# Fitting a nanobody to a fibronectin type III domain: one side chain at a time

The target is a fibronectin type III domain-containing protein from the bacterium Pseudarthrobacter sp. NBSH8. Domains of this type fold as a compact sandwich of β-strands.

Target sequence: MRVCQGPRGAVVKVQGKSLLASWTAPASDGGFPVTDYLIGTSTDGVNWRTFGDGVSTAPNTKITGLLGKTEYLVRIAAVSEPGTGAWLTTTATTK

The binder is a nanobody, a single antibody domain that reaches its target mainly through three loops, CDR1 to CDR3.

Starting binder sequence: QVQLVESGGGLVQPGRSLRLSCAASGYSIKNYAMAWYRQAPGKQRELVASILPSGTAGYADSVKGRFTISRDNGKNTVYLQMNSLKPEDTAVYYCNVPDKDYWGQGTQVTVSS

Predicted structure:
């Protein structure tokens, strides 16, 4: 079984202590439909927290529960029946 | 055309130090995270260190306290200072831009008595 390719074209808009992330669905789902996206955040690139926004196939989310004036890495992966696909990583700083 | 060129590897005795450099061209690193990975023969490539645009750094447990990642945005260069080297640090070291999936060619570090 093959997992999805990574999402593409991530854009993160800063909204105070929240980050509005949007992206384009992967170019290939590996033969299985995308059923969810996983969102992770990190302040050091090594330790990651999964952001729980519920199960959704929407290619966007509002990431909340973040510290203000803090630099974050944000990573996004598509999920399908075989599992979690490749991560797309980008950076944003909260206000 | 984006290039990442690693340098500074070599053969050293255990307990010694090396400093690796990663010079980027065709791409400004100043607003992007940078990372060092390593791959020993027969093993999977592993994250060694990461540095955010602000200079905030993270390290794999196996290298904490011994390795330091840094960046010089004016020189478009990332560094890995490796102190107290052990034979287990022997690997090809790769510079990486996670956001763009850009990789250098690697530089060999060999720690042997």
């Amino acid at each position: 079984m093959r997992v999805c390719q990574g999402p593409r074209g991530a854009v993160v808009k800063v909204q105070g202590k929240s980050l509005l992330a949007s992206w384009t669905a992967p170019a290939s789902d590996g033969g299985f439909p995308v059923t969810d996206y996983l969102i992770g955040t990190s302040t050091d690139g090594v330790n990651w927290r999964t952001f729980g926004d519920g199960v959704s196939t929407a290619p966007n989310t509002k990431i909340t529960g973040l510290l203000g004036k803090t630099e974050y890495l944000v990573r996004i992966a598509a999920v399908s029946e075989p599992g979690t696909g490749a991560w797309l990583t980008t950076t944003a700083t909260t206000k | 055309q984006v290039q990442l060129v690693e340098s500074g590897g070599g053969l050293v005795q255990p307990g010694r130090s090396l400093r690796l450099s990663c010079a980027a061209s065709g791409y400004s690193i100043k607003n992007y995270a940078m990372a060092w990975y390593r791959q020993a023969p027969g093993k999977q490539r592993e994250l060694v260190a990461s540095i955010l645009p602000s200079g905030t750094a993270g390290y794999a447990d196996s290298v904490k306290g011994r390795f330091t990642i840094s960046r010089d945005n004016g020189k478009n260069t990332v560094y890995l200072q490796m102190n107290s080297l052990k034979p287990e640090d022997t690997a090809v070291y790769y510079c990486n831009v996670p956001d763009k999936d850009y990789w250098g060619q690697g530089t060999q570090v060999t720690v042997s008595s």

Both chains are numbered sequentially, so the binder's numbers do not follow an antibody scheme.

The site combines a target loop (T43, D44, G45, V46) with neighboring strand residues (S42, E71, L73, T89, T90, T91). It offers acidic groups at D44 and E71, greasy surface at V46 and L73, and a row of small, polar threonines.

In the starting design, binder L47 rests on target V46, and S50 sits against G45. L52 reaches D44, E71 and L73, while P53 leans on E71. S54 hydrogen-bonds to E71 through both its backbone and its side chain. In CDR3, D99 lies against T89 and T90.

Structures and outcomes alike are computed: each verdict on binding is a model's judgment of a predicted interface, not a measurement. Whether any of these designs really binds is unknown. Each candidate is compared with the reference, the best design so far.

## A33V, P98L and K100D

What happens when A33 in CDR1 becomes the larger valine while, in CDR3, P98 becomes leucine and K100 becomes aspartate?

The candidate is far less likely to bind, by the model, and the reference stays. A33 had only light contact with the target's L73 and T91, and P98 and K100 had no lasting contact at all. The new complex has no placement the model trusts, so no new contacts can be read. Reversing the charge at position 100 may hurt beside a target site that carries D44 and E71, but three swaps came together and none can be singled out.

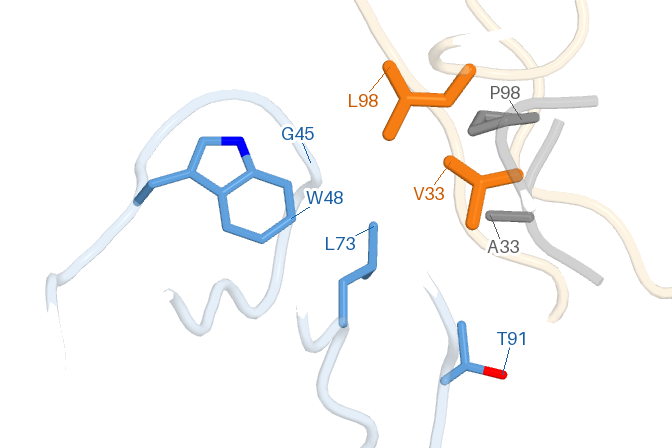
Close-up of P98L and A33V, with the old side chains in gray, the new ones in orange, and target residues G45, W48, L73 and T91 in blue. Throughout, dashed lines are the polar contacts of just the one model drawn; only those that persist from model to model count as bonds in the text.

## S50I and Y59R

Can CDR2 take a bulky isoleucine in place of S50, together with a charged arginine in place of Y59?

By the model, this pair is far less likely to bind than the reference, which is kept. The small S50 sat against the target's G45, and Y59 lightly met V46. With both swaps, the model finds no reliable arrangement. Isoleucine's bulk is a plausible problem in the spot serine filled, though arginine's charge near greasy V46 could matter as much.

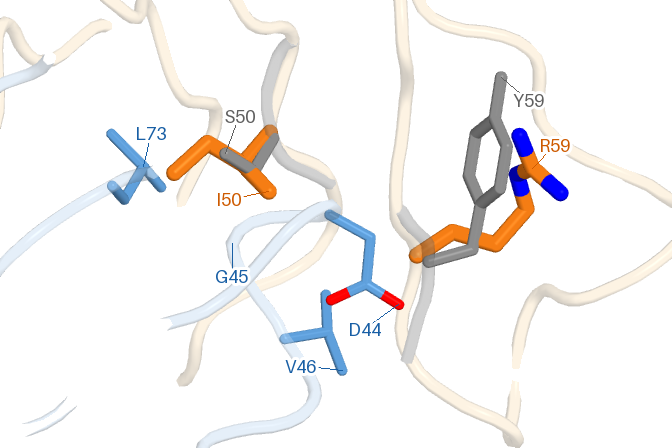
Close-up of S50I and Y59R laid onto the earlier design's pose, with target residues D44, G45, V46 and L73.

## P53A

P53 sits in CDR2. Does trimming it to alanine change anything?

Hardly: the candidate is about as likely to bind, by the model, and the reference keeps P53. The proline's contact with the target's E71 gives way to a hydrogen bond from A53's backbone to the same residue, and L52 also reaches T43. Proline's ring limits backbone hydrogen bonding, which alanine permits. One kind of contact seems to make up for the other.

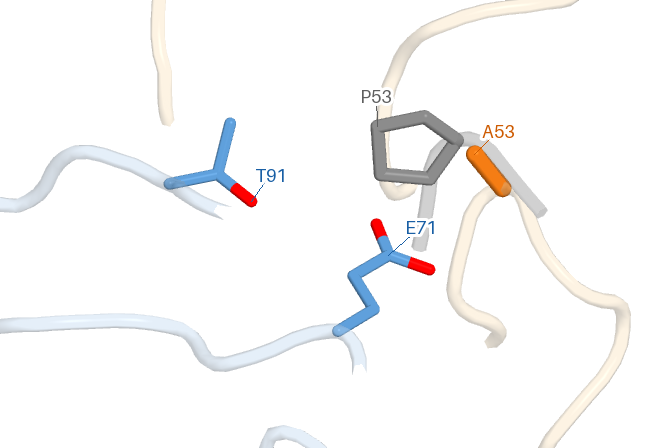
Close-up of P53A, with target residues E71 and T91.

## S50G, P53A and D99S

What if P53A returns with two more swaps, S50G in CDR2 and D99S in CDR3?

The model now rates binding as far less likely, and the reference stands. S50 had met the target's G45, P53 had met E71, and D99 had met T89 and T90; none of these contacts can be traced in the new, unsettled prediction. Since P53A alone made little difference, suspicion falls on S50G, D99S or the combination. Serine at 99 is shorter than aspartate and has no charge, which may weaken the hold on the threonines.

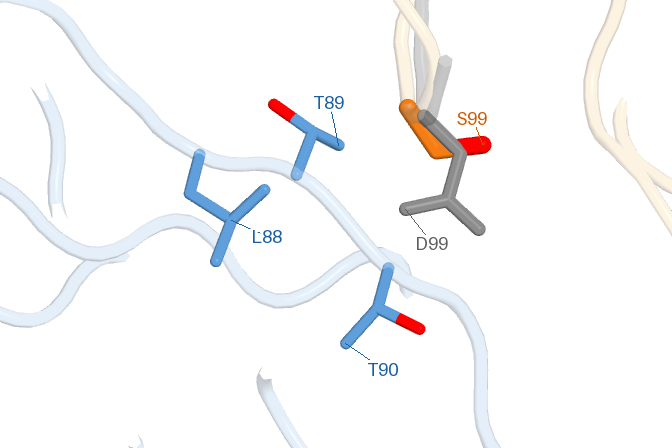
Close-up of D99S laid onto the earlier design's pose, with target residues L88, T89 and T90.

## D99E

Aspartate and glutamate carry the same negative charge, but glutamate is longer. Does that matter at position 99?

By the model, it matters greatly: the candidate is far more likely to bind and becomes the new reference, carrying E99. The residue still lies against the target's T89 and T90, and its side chain now also hydrogen-bonds to the backbone of T91. Binder A33 settles against L73 as well. The swap stands alone, so the gain is its own, and the extra reach of glutamate is a likely reason.

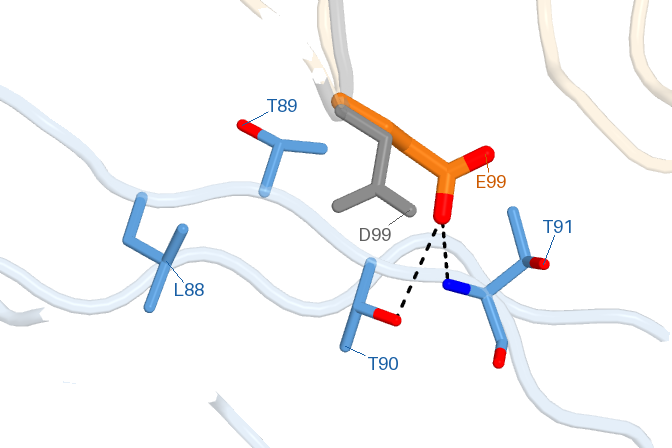
Close-up of D99E, with target residues L88, T89, T90 and T91.

## S54K, P98F and E99D

Could a positive lysine at S54 and a broad phenylalanine at P98 work alongside a return to aspartate at 99?

This candidate is less likely to bind, by the model, so the reference keeps S54, P98 and E99. K54 retains the backbone hydrogen bond to the target's E71 and lies against it, but serine's side-chain hydrogen bond is gone. F98 spreads over G45, W48, L73 and T89, where P98 only grazed T89. D99 hydrogen-bonds to T89 but gives up the contacts with T90 and T91. S50 even gains a side-chain hydrogen bond to the backbone of D44. More contact does not bring a better prediction here; the shorter acid at 99 may be part of the cost.

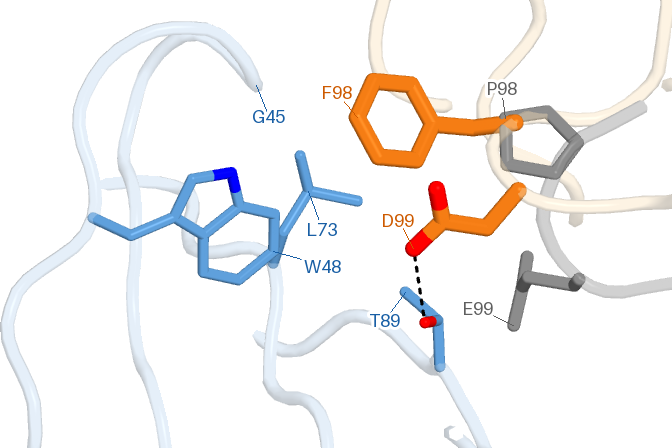
Close-up of E99D and P98F, with the old binder laid onto the new pose and target residues G45, W48, L73 and T89.

## Y59R and E99P

What does the interface do when arginine replaces Y59 and rigid proline replaces E99?

It falls apart in the prediction: the candidate is far less likely to bind, by the model, and the reference remains. Y59's light contact with the target's V46 and E99's hold on T89, T90 and T91 have no dependable counterpart. Proline offers neither charge nor a hydrogen-bonding side chain, a plausible loss at 99, but the arginine may share the blame.

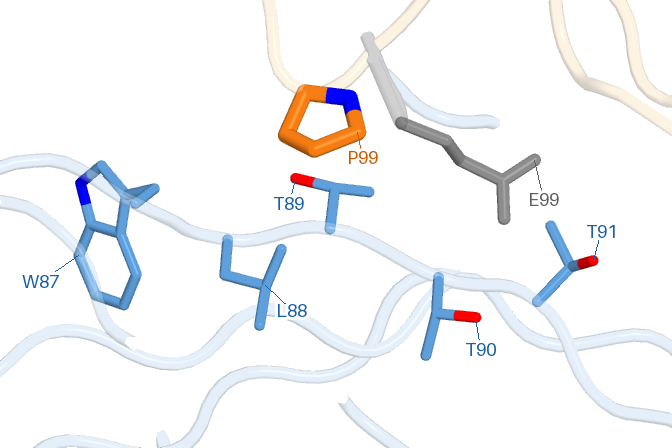
Close-up of E99P laid onto the earlier design's pose, with target residues W87, L88, T89, T90 and T91.

## S50A, Y59V and P98I

Here three positions turn greasier without turning very large: S50 to alanine, Y59 to valine and P98 to isoleucine. Is that a good trade?

The model says yes: the candidate is more likely to bind, and A50, V59 and I98 join E99 in the new reference. A50 still sits against the target's G45, and V59 meets V46 as lightly as tyrosine did. I98 makes firmer contact with T89 than proline managed. L52 also reaches T43, and the backbones of G58 and D44 now hydrogen-bond. Compact, nonpolar side chains may suit this part of the site, but the credit belongs to the trio.

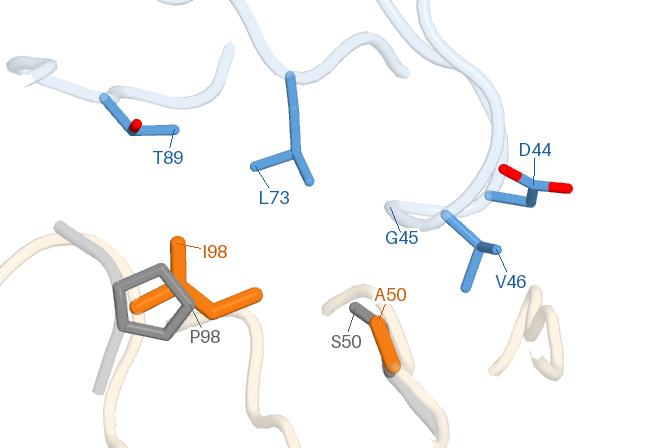
Close-up of S50A and P98I, with target residues D44, G45, V46, L73 and T89.

## L52V, T56V and G58T

All three swaps fall in CDR2: L52 shrinks to valine, T56 becomes valine, and G58 gains a threonine side chain. How much can this loop absorb?

Not this much: by the model, binding becomes far less likely, and the reference is unchanged. L52 had touched the target's T43, D44, E71 and L73, T56 had lightly met T43, and G58 had shared its backbone hydrogen bond with D44. No trustworthy complex replaces them. Valine is smaller than leucine and may cover less of the site, though the other swaps could be responsible.

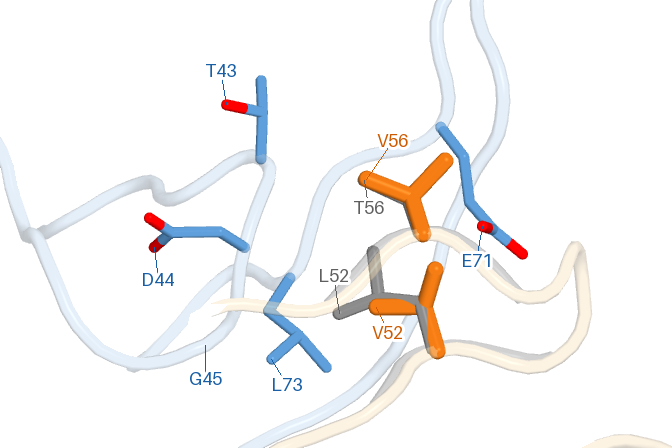
Close-up of L52V and T56V laid onto the earlier design's pose, with target residues T43, D44, G45, E71 and L73.

## M34I and P53A

P53A comes up again, now with M34I in CDR1. Does the pair change the picture?

It does: the candidate is more likely to bind, by the model, and I34 and A53 enter the reference. Position 34 has no lasting target contact before or after. A53 trades proline's contact with the target's E71 for a backbone hydrogen bond, and I98 now also rests on L73. Against that, E99 loses its hydrogen bonds to T91, and G58 loses the one with D44. The contacts do not clearly explain the gain, and neither swap can claim it.

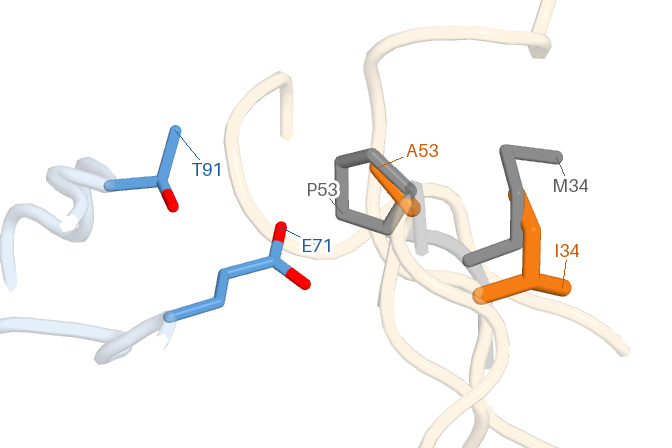
Close-up of P53A and M34I, with target residues E71 and T91.

## I98Y

Tyrosine is larger than isoleucine, aromatic, and able to hydrogen-bond. Is it an upgrade at position 98?

By the model, the candidate is far less likely to bind, so I98 stays. Yet the contact list grows: I98 met the target's L73 and T89, whereas Y98 meets both plus G45 and W48, and its side chain hydrogen-bonds to the backbone of G45. The contacts do not explain the drop. Tyrosine's size or polarity may carry a cost that they do not show.

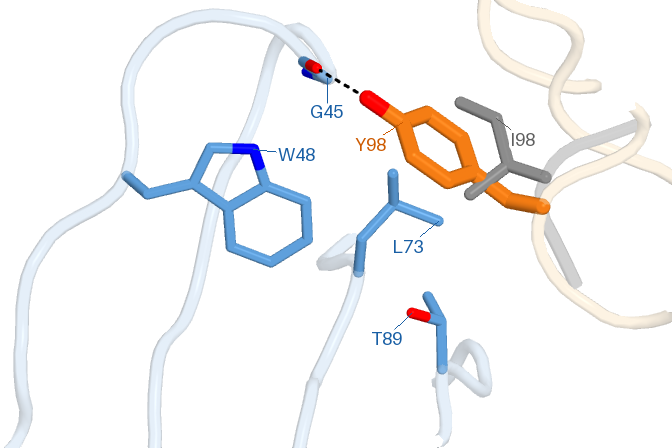
Close-up of I98Y, with target residues G45, W48, L73 and T89.

## L52M and G58L

Methionine is nonpolar like leucine, but more flexible. Can it replace L52 while G58 takes on a leucine side chain?

The pair is far less likely to bind, by the model, and the reference holds. L52's contacts with the target's T43, D44, E71 and L73, and G58's light touch on D44 and V46, give way to an unresolved prediction. Glycine has no side chain, so leucine adds considerable bulk at 58; that may be the trouble, but L52M is not cleared.

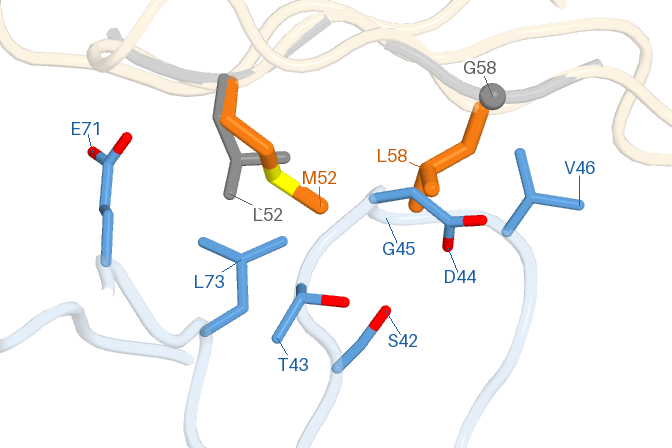
Close-up of L52M and G58L laid onto the earlier design's pose, with target residues S42, T43, D44, G45, V46, E71 and L73.

## G58R and E99H

What if G58 becomes a long, positive arginine and E99 becomes histidine?

The model considers this far less likely to bind, and the reference goes forward unchanged. G58 had grazed the target's D44 and V46, and E99 had rested on T89 and T90; the new prediction gives neither a reliable place. Histidine lacks glutamate's negative charge, and arginine is bulky where glycine was bare. Either could contribute.

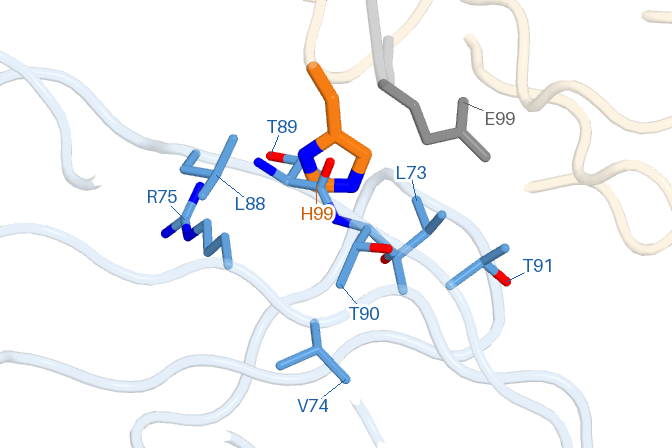
Close-up of E99H laid onto the earlier design's pose, with target residues L73, V74, R75, L88, T89, T90 and T91.

## L52Q, S54L and T56Q

This candidate rearranges polarity in CDR2: L52 and T56 become glutamine, while S54 becomes leucine. Does the loop still work?

Binding is far less likely, by the model, and the reference stays put. L52 had spanned the target's T43, D44, E71 and L73, S54 had held E71 through backbone and side-chain hydrogen bonds, and T56 had brushed T43. None of this survives in a form the model trusts. Leucine cannot make serine's side-chain hydrogen bond, one plausible loss among three swaps.

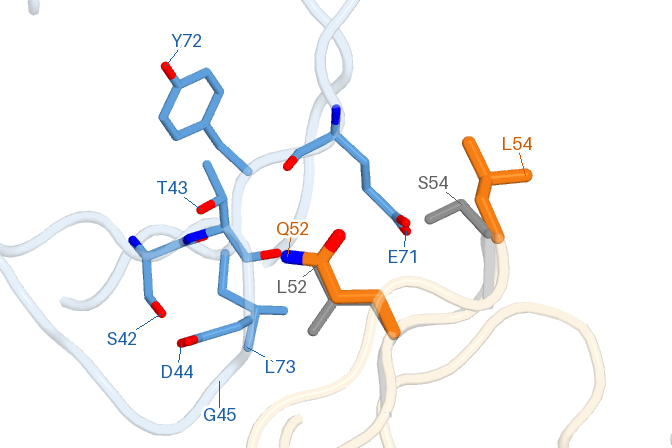
Close-up of L52Q and S54L laid onto the earlier design's pose, with target residues S42, T43, D44, G45, E71, Y72 and L73.

## E99N

Asparagine is shorter than glutamate and uncharged. Is its polarity enough at position 99?

It is not, by the model: the candidate is far less likely to bind, and E99 remains. N99 still lies against the target's T90 but no longer T89, and A33 loses its contact with L73. This swap is alone, so the drop is its own. Lost length, lost charge or both may be the reason.

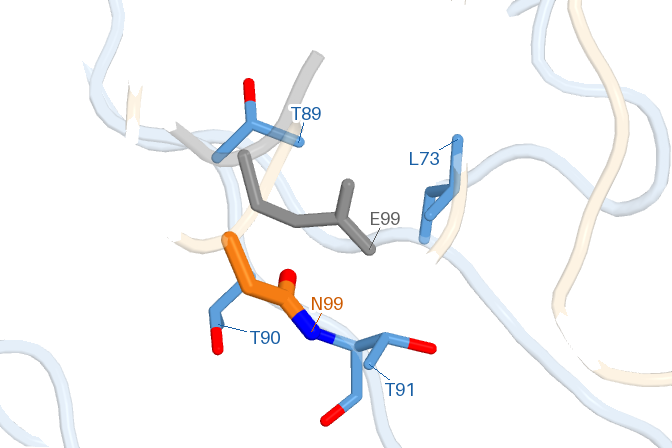
Close-up of E99N, with target residues L73, T89, T90 and T91.

## A50D and G58E

Both swaps bring a negative charge into CDR2, at A50 and at G58. How does the site respond?

Poorly: the candidate is far less likely to bind, by the model, and the reference is retained. A50 had sat against the target's G45, and G58 had lightly met D44 and V46; no settled pose takes over. New negative charge near the target's own D44 may be unwelcome, and both side chains are also larger than those they replace.

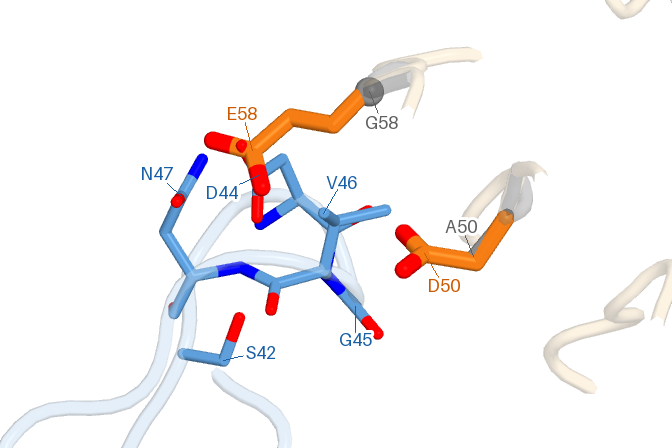
Close-up of A50D and G58E laid onto the earlier design's pose, with target residues S42, D44, G45, V46 and N47.

## A50S, A53P and E99D

Three positions return to their starting residues: S50, P53 and D99. Does the rest of the reference compensate?

The model says no, rating binding far less likely, and A50, A53 and E99 are kept. S50 still meets the target's G45. P53 rests on E71 but lacks alanine's backbone hydrogen bond, D99 touches only T89, and I98 loses L73. Aspartate's shorter reach fits the reduced contact at 99, though the swaps came as a set.

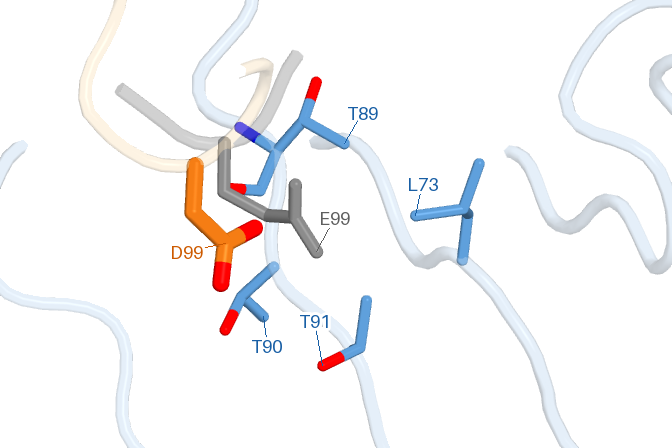
Close-up of E99D, with target residues L73, T89, T90 and T91.

## L52I, S54N and G58L

Isoleucine has leucine's atoms in a different shape, and asparagine is polar like serine. Can they stand in at 52 and 54 while G58 becomes leucine?

By the model, the candidate is far less likely to bind, and the reference survives intact. L52's wide contact with the target's T43, D44, E71 and L73, S54's hydrogen bonds to E71, and G58's light contact with D44 and V46 all lack a reliable successor. Added bulk at 58 is again a plausible cause, but not an isolated one.

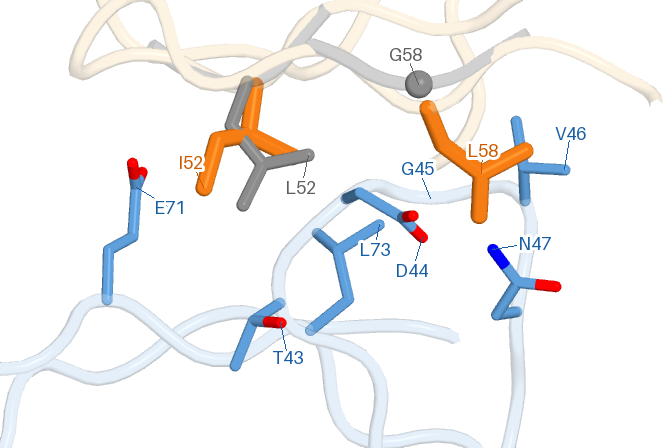
Close-up of L52I and G58L laid onto the earlier design's pose, with target residues T43, D44, G45, V46, N47, E71 and L73.

## A50S, V59Y and E99D

Serine returns at 50, tyrosine at 59 and aspartate at 99. Do the hydrogen bonds they might offer pay off?

Binding is far less likely, by the model, so the reference does not change. The hydrogen bonds do appear: S50's side chain bonds to the backbone of the target's D44, and D99's to the backbones of T90 and T91. Y59 meets V46 as lightly as valine did. But D99 no longer rests on T89, and A33 loses L73. The contacts give no full account of so large a drop; the shorter acid at 99 may contribute.

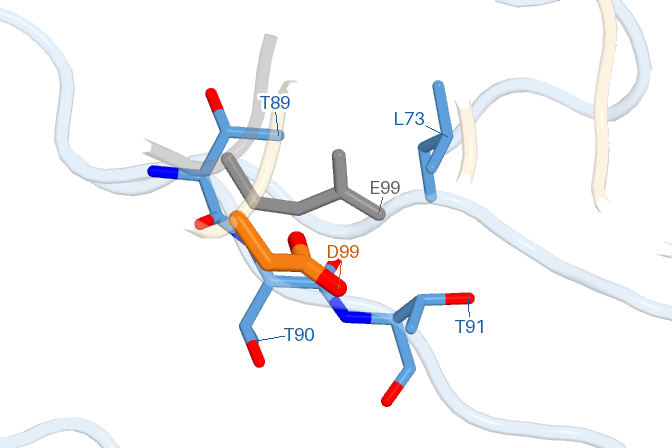
Close-up of E99D, with target residues L73, T89, T90 and T91.

## The best design

The overall best is the reference formed by M34I and P53A on top of D99E, S50A, Y59V and P98I. By the model, it is far more likely to bind than the starting design, and its predicted interface is confident.

Final binder sequence: QVQLVESGGGLVQPGRSLRLSCAASGYSIKNYAIAWYRQAPGKQRELVAAILASGTAGVADSVKGRFTISRDNGKNTVYLQMNSLKPEDTAVYYCNVIEKDYWGQGTQVTVSS

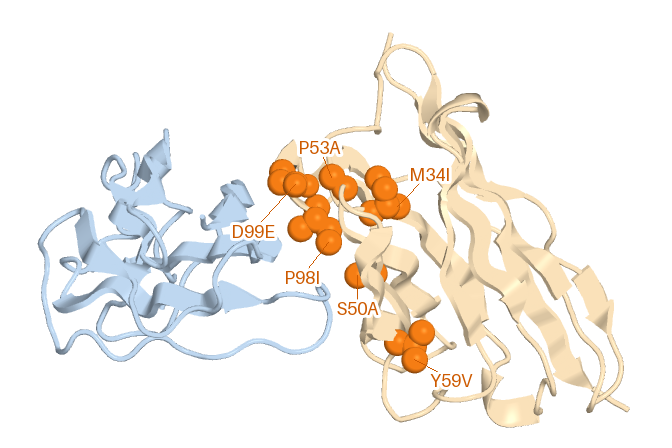
The whole final complex, with the target in pale blue, the binder in pale orange, and the side chains that differ from the start as orange spheres.

## What this target wants from a binder

The clearest preference is at binder position 99, beside the target's T89 and T90. The predictions favor glutamate: gaining it alone helps greatly, and replacing it alone with asparagine hurts greatly. Aspartate also does worse in every candidate that brings it back, though always in company. A long, negative side chain looks best.

At 98, near L73 and T89, the predictions favor a mid-sized, nonpolar side chain. Isoleucine arrives in a successful trio, and tyrosine alone does far worse despite touching more. Avoid judging a swap by its number of contacts.

In CDR2, keep L52, which spans T43, D44, E71 and L73; valine, methionine, glutamine and isoleucine all appear in failed candidates, but never alone. Keep S54 for its hydrogen bonds to E71, with the same caution. Position 50, against G45, seems to want something small, with alanine in the best design. Position 53 can be alanine, whose backbone bonds to E71, but by itself that swap is nearly neutral.

Leave G58 bare: threonine, leucine, arginine and glutamate all feature in failures, though always with other swaps. At 59, valine belongs to the best design, while arginine appears only in failures. Finally, avoid adding negative charge beside D44, a tentative lesson from one paired candidate.